# A nanobody against a ubiquitin Mut7-C domain-containing protein

The target is a ubiquitin Mut7-C domain-containing protein from Chloroflexota, possibly a single domain of it.

Target sequence: MKIYLGGHLNFYHPQKGNWLAVELESPARLTEILQAAGIPLGEVHLVVINGEQVDLQEAMISAEAEVKLYPAVGGGK

Starting nanobody: EVQLQASGGGLVQPGGSLRLSCAASGIIFSGGLMSWYRQAPGKQREVVATILSDGSTRYQDSVEGRFTISRDMAKNTVYLQMNSLKPEDTAVYFCNALVYSGVLRQYWGQGTQVTVSS

The predicted pose of the binder on its target:
Amino acid sequence: MKIYLGGHLNFYHPQKGNWLAVELESPARLTEILQAAGIPLGEVHLVVINGEQVDLQEAMISAEAEVKLYPAVGGGK
Amino acid sequence: EVQLQASGGGLVQPGGSLRLSCAASGIIFSGGLMSWYRQAPGKQREVVATILSDGSTRYQDSVEGRFTISRDMAKNTVYLQMNSLKPEDTAVYFCNALVYSGVLRQYWGQGTQVTVSS
């Protein structure tokens, strides 16, 4: 599966792409996926999973999930 | 090549304790994230505890306060101290590494059985 990194979040992608490639056999916490990929949790404002907004701290990601992340618009950092 | 070897499972009475170990090779823990998962009969495998490269930890609500994940950087080994064990903790426990190398990928150790029964 792939995670979309909206706005300036792609600057934290190890390869500067808009999509983080992720291979999961079992569901993992989104916060842990992001931390393993080096993406600061404080930069993520909006989490959309399968078209629905969810809380970052509670999100569990499966291999079939459609995940999109967006930063705060106009904020610092 | 990433290899994980889990050990330390067994049979224990309710209220008892066990310590699981996961020795890792082929990864540098400073850039990785390690977790313990468990799979009870008839259930999906679920994350139980995680330790990040900076040493911070996170737990499933049902085990918080009872389980402690820790790491020995010199031995490249992750531990799960399980206290106050309950029958519902009965499961096969797996260690897991989440490692980025072009793709963010999970790596698994072999399972170790934990059984909590009177």
């Amino acid at each position: 599966m792939k995670i979309y990194l909206g706005g300036h979040l792609n600057f934290y992608h190890p390869q500067k792409g808009n999509w983080l490639a992720v291979e999961l056999e079992s569901p993992a916490r989104l916060t842990e996926i992001l931390q393993a990929a080096g993406i600061p949790l404080g930069e993520v404002h909006l989490v959309v999973i399968n078209g629905e907004q969810v809380d970052l701290q509670e999100a569990m990601i499966s291999a079939e999930a459609e995940v999109k992340l967006y930063p705060a618009v106009g904020g610092g950092k | 090549e990433v290899q994980l070897q889990a050990s330390g499972g067994g049979l224990v009475q309710p209220g008892g304790s066990l310590r699981l170990s996961c020795a890792a090779s082929g990864i540098i823990f400073s850039g990785g994230l390690m977790s313990w998962y468990r799979q009870a009969p008839g259930k999906q495998r679920e994350v139980v505890a995680t330790i990040l490269s900076d040493g911070s930890t996170r737990y499933q609500d049902s085990v918080e306060g009872r389980f402690t994940i820790s790491r020995d950087m010199a031995k490249n080994t992750v531990y799960l101290q399980m206290n106050s064990l309950k029958p519902e903790d009965t499961a096969v426990y797996f260690c897991n590494a989440l490692v980025y190398s072009g793709v963010l990928r999970q790596y698994w150790g072999q399972g170790t059985q934990v059984t909590v029964s009177s």

The site combines a strand (target L20 to E23), the loop that follows, and a helix bearing target E32, I33, Q35, A36 and A37. Numbering is sequential along each chain, without an antibody scheme, and every edit is to the nanobody. All structures and binding outcomes here are computed predictions, not measurements.

## CDR3 and CDR2 across the strand and helix

The first variant made the CDR3 edit Y100I, replacing a ring that rested against target P14 and L20. It ranked about level with the start and was not kept. Isoleucine retained target P14 and exchanged L20 for A37, suggesting that an aromatic ring is optional here.

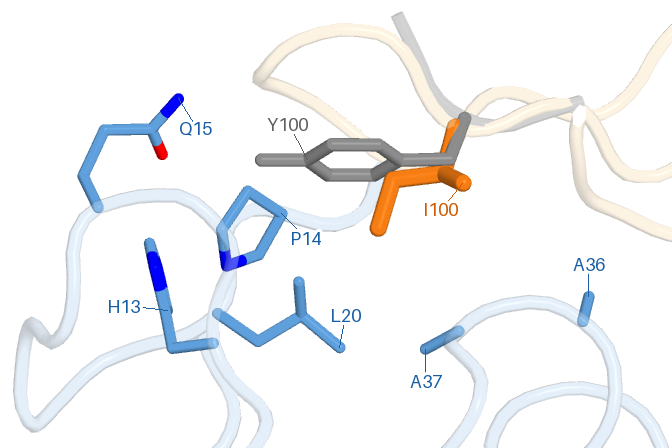
Y100I near target P14, L20 and A37, with the old side chain gray, the new one orange and target residues blue. Dashes in these pictures mark polar contacts in a single prediction; the text follows the consensus of the predictions, so the two can differ.

The next variant combined G31D, R58N, Y59E and L104D. G31 had no lasting contact, Y59 grazed target R29, and R58 lay against R29 while hydrogen-bonding to target T31 and the Q57 backbone. L104 paired its backbone with target A21 and E23, its side chain meeting V22, I33 and A36. The variant was predicted to bind far worse, with no reliable binding mode. Burying aspartate among nonpolar residues is a plausible cause, though no edit was isolated.

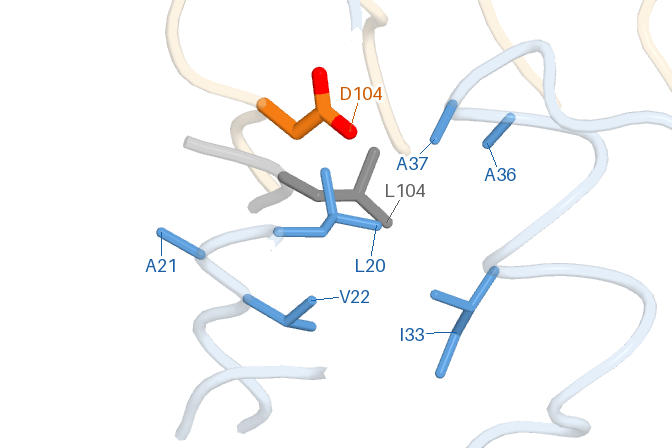
L104D, overlaid on the earlier pose, with target V22, I33 and A36.

L52S and V103A shortened side chains that touched target Q35 and the target's A21 to E23 stretch, respectively. Together they were expected to reduce affinity, and the pose became uncertain. Either could have cost nonpolar contact area.

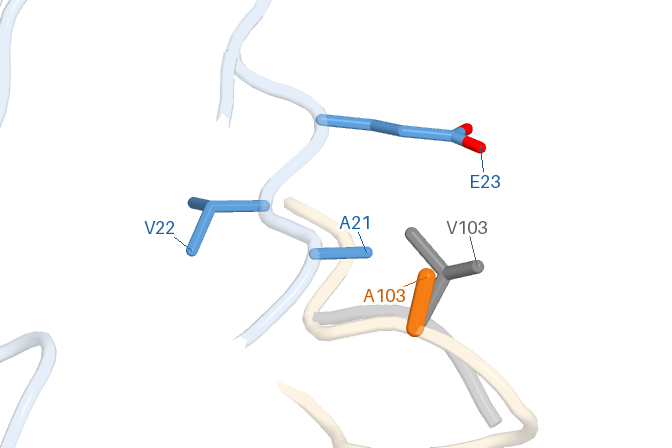
V103A beside target A21, V22 and E23.

R58Y, L98A, G102L and L104R came together. Besides changing R58 and L104 again, they altered L98, which leaned on target I33 and A36, and G102, which brushed target Q15. This variant ranked far worse and could not be placed reliably. A shrunken residue 98 and a charged residue 104 may both suit the nonpolar patch poorly, but the other edits could also be responsible.

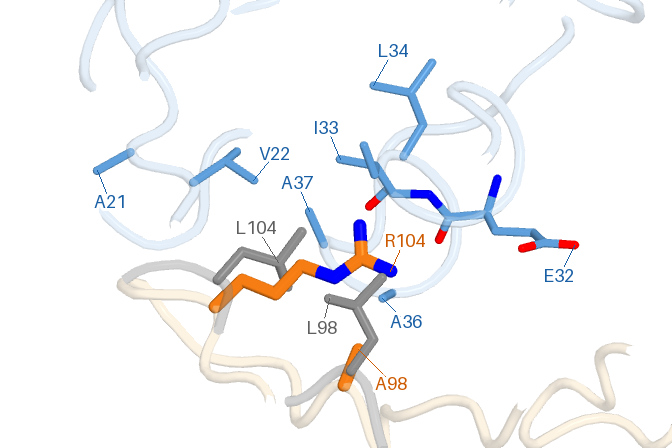
L104R and L98A, overlaid on the earlier pose, near target V22, I33 and A36.

R58V alone replaced the arginine that reached target T31 and Q57, close to the like charge of R29. The predicted effect was strongly negative, with no dependable pose. Valine cannot supply those side-chain hydrogen bonds, which probably outweighed the repulsion. Losing R58 might also account for both earlier variants that changed it.

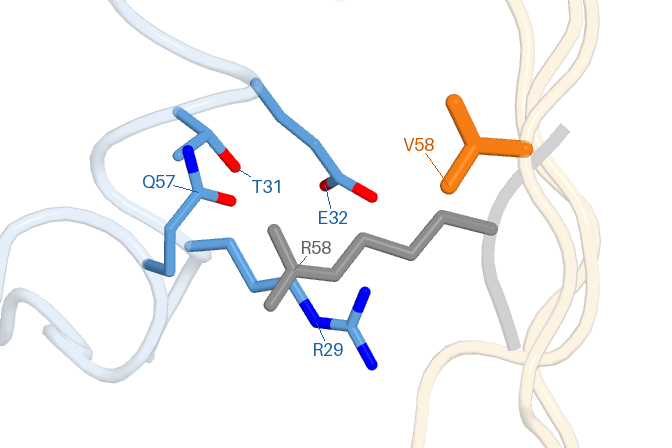
R58V with target R29, T31 and Q57.

L52Y enlarged the residue touching target Q35, while L98V shortened the one against target I33 and A36. The pair was predicted to bind much worse, and its placement was unresolved. Crowding at one position or a gap at the other could explain this.

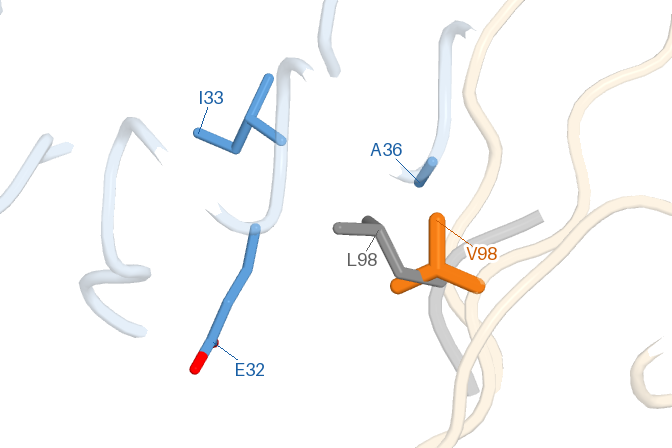
L98V, overlaid on the earlier pose, near target E32, I33 and A36.

## Around target E32 and the strand edge

L33F put a ring in place of the CDR1 leucine lying against target E32 and A36. It ranked worse than the start and gave no trustworthy pose. Phenylalanine may be too bulky so close to the helix.

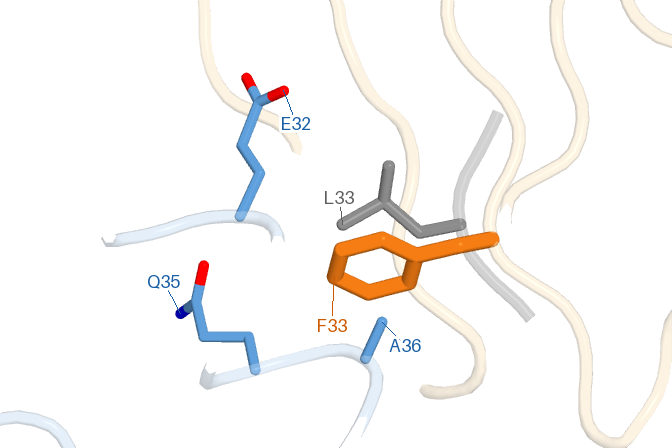
L33F facing target E32, Q35 and A36.

T50E replaced a threonine that touched and hydrogen-bonded to target E32. The edit was expected to reduce affinity, and the binding mode was unclear. Repulsion between neighbouring carboxylates is the likely reason.

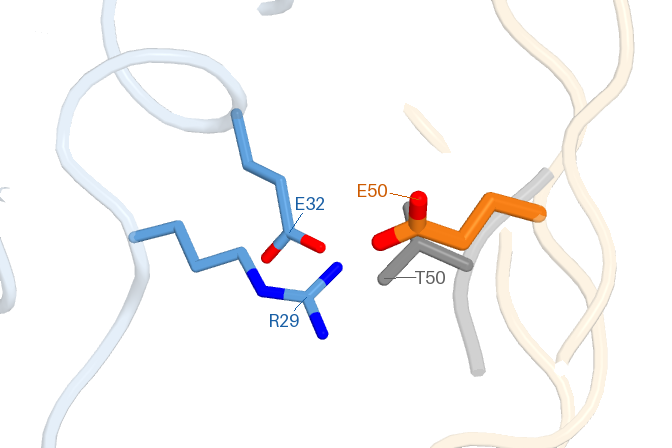
T50E with target R29 and E32.

L98Y changed the leucine contacting target I33 and A36. It was predicted to bind better and became the best design so far. Tyrosine kept target A36 but lost I33. Nanobody Y37 took over from T50 in hydrogen-bonding to target E32, L33 shifted from target E32 to Q35, and W108 gained a hydrogen bond to target S26. The larger ring may have helped by reseating the nanobody.

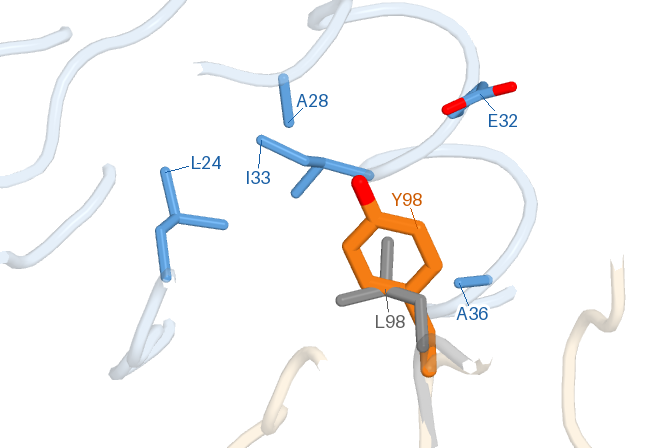
L98Y near target E32, I33 and A36.

On that background, R105S removed an arginine that formed a salt bridge with target E23. Predicted affinity was essentially unchanged, so R105 stayed. Serine only skimmed target E23, while Y98 gained contact with target E32 and W108 a backbone hydrogen bond to target E25. These may have compensated, or the bridge may have been worth little in competition with water.

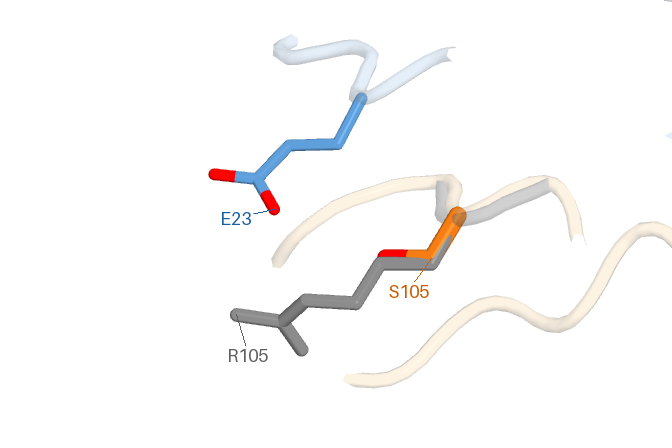
R105S beside target E23.

L33G stripped away the side chain now touching target Q35 and A36, and D54S changed a residue with no persistent contact. The pair ranked far worse than the best design so far, without a credible pose. Lost packing against the helix seems the likelier cause, although D54S cannot be excluded.

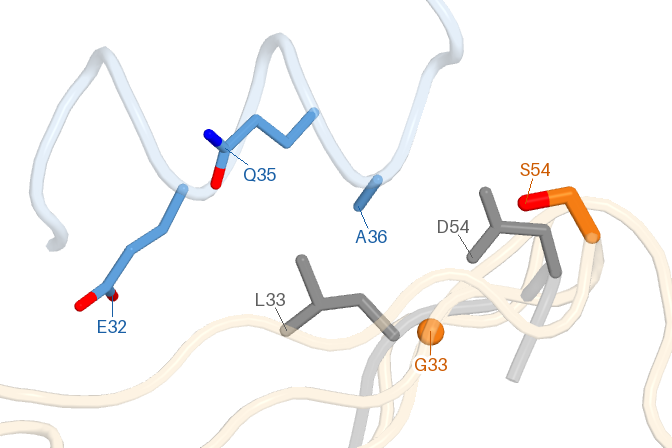
L33G and D54S, with target E32, Q35 and A36.

## The loops bordering the interface

G32N and V99I changed two residues that lacked regular target contact. The predicted effect was positive, and both were carried forward. Neither new side chain engaged the target steadily, but Y98 now touched and hydrogen-bonded to target E32, while L104 lost target V22. An indirect adjustment of the loops is plausible, with neither edit separable from the other.

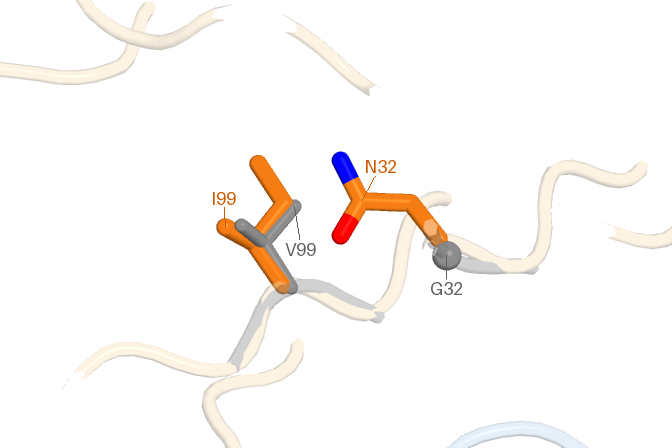
G32N and V99I, with no target residue close enough to draw.

G31F replaced a glycine that only grazed target A36. It was expected to enhance affinity and joined the best design so far. Phenylalanine made no lasting target contact, so the contacts leave this gain unexplained.

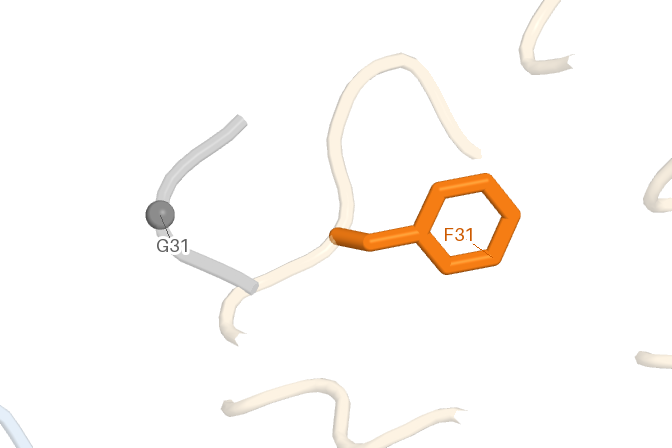
G31F, with no target residue within drawing range.

Y107K changed a CDR3 tyrosine in slight contact with target E25. The variant ranked about the same and was set aside. Lysine formed a salt bridge with target E25, and W108 gained a backbone hydrogen bond there. As at position 105, the cost of shedding water may have offset the attraction.

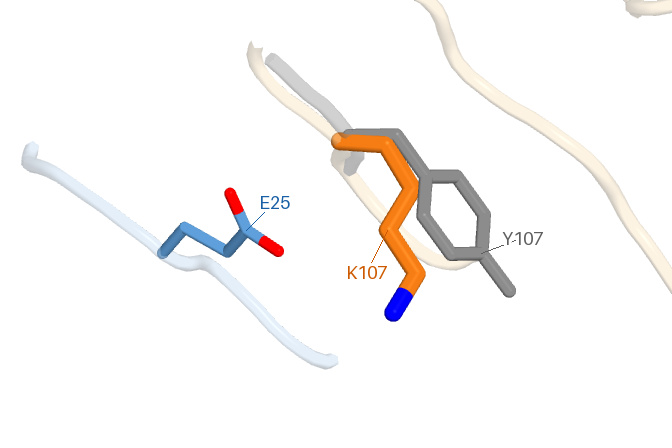
Y107K beside target E25.

F29D introduced a charge at a CDR1 position without sustained target contact. Its predicted effect was neutral, and it was not retained. Aspartate also stayed clear of the target, which probably explains the indifference.

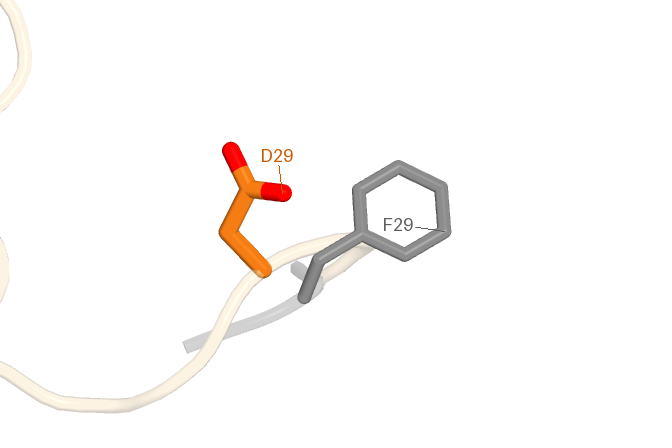
F29D, with no target residue near enough to show.

F29D then reappeared with S30G, S53G and T57I, all at positions lacking stable target contact. This variant ranked better than the best design so far, and all its edits were kept. The new residues made no steady contacts to explain the gain. Since F29D alone was neutral, at least one companion edit presumably contributed, perhaps through loop shape.

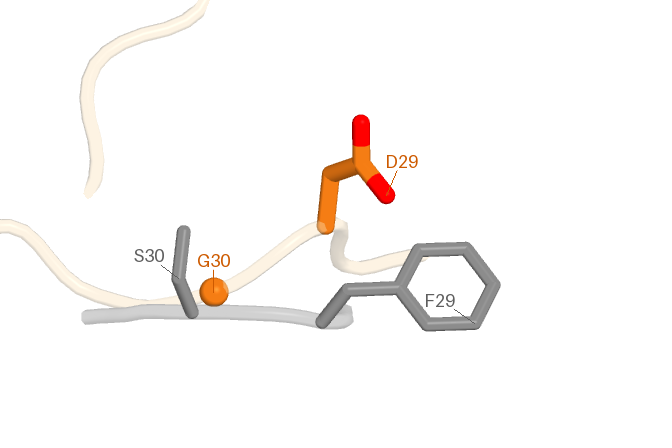
F29D and S30G, with no target residue close enough to include.

## What the target wants from a binder

That variant was the overall best, carrying F29D, S30G, G31F, G32N, S53G, T57I, L98Y and V99I. It was predicted to bind far better than the start, with a confidently modelled interface.

Final nanobody: EVQLQASGGGLVQPGGSLRLSCAASGIIDGFNLMSWYRQAPGKQREVVATILGDGSIRYQDSVEGRFTISRDMAKNTVYLQMNSLKPEDTAVYFCNAYIYSGVLRQYWGQGTQVTVSS

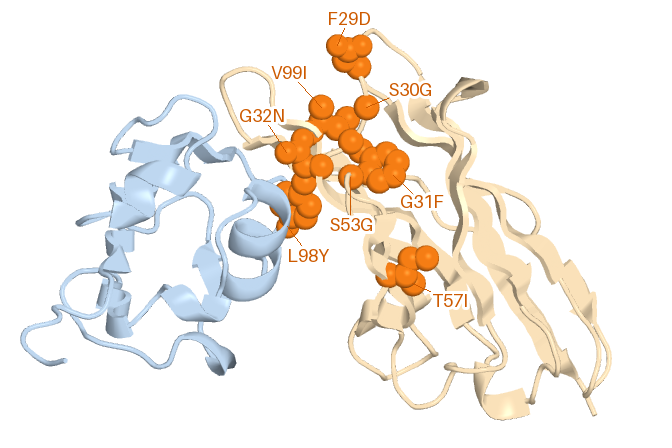
The final complex, with the target pale blue, the nanobody pale orange and side chains differing from the start as orange spheres.

The predictions favor a CDR3 that runs along the target strand, with L104 and Q106 pairing their backbones with it and W108 meeting target E25 and S26. Nonpolar side chains suit this face: V103 against target A21 to E23, L104 against target A36 and A37, and tyrosine or isoleucine at 100 beside target P14.

At the helix, they favor Y98 and Y37 as hydrogen-bond partners for target E32, with leucines at 33 and 52 covering target Q35. Nanobody N32 also bonded to the target A36 backbone in the final model. R58 is prudent to keep because R58V sharply reduced predicted affinity, although it was not among the final contacts.

The predictions argue against an acid at 50, phenylalanine at 33 and, less certainly because the edits were combined, a charge at 104 or smaller residues at 33, 52, 98 and 103. Salt bridges to target E23 and E25 made little predicted difference, whereas some loop edits outside direct contact improved the ranking.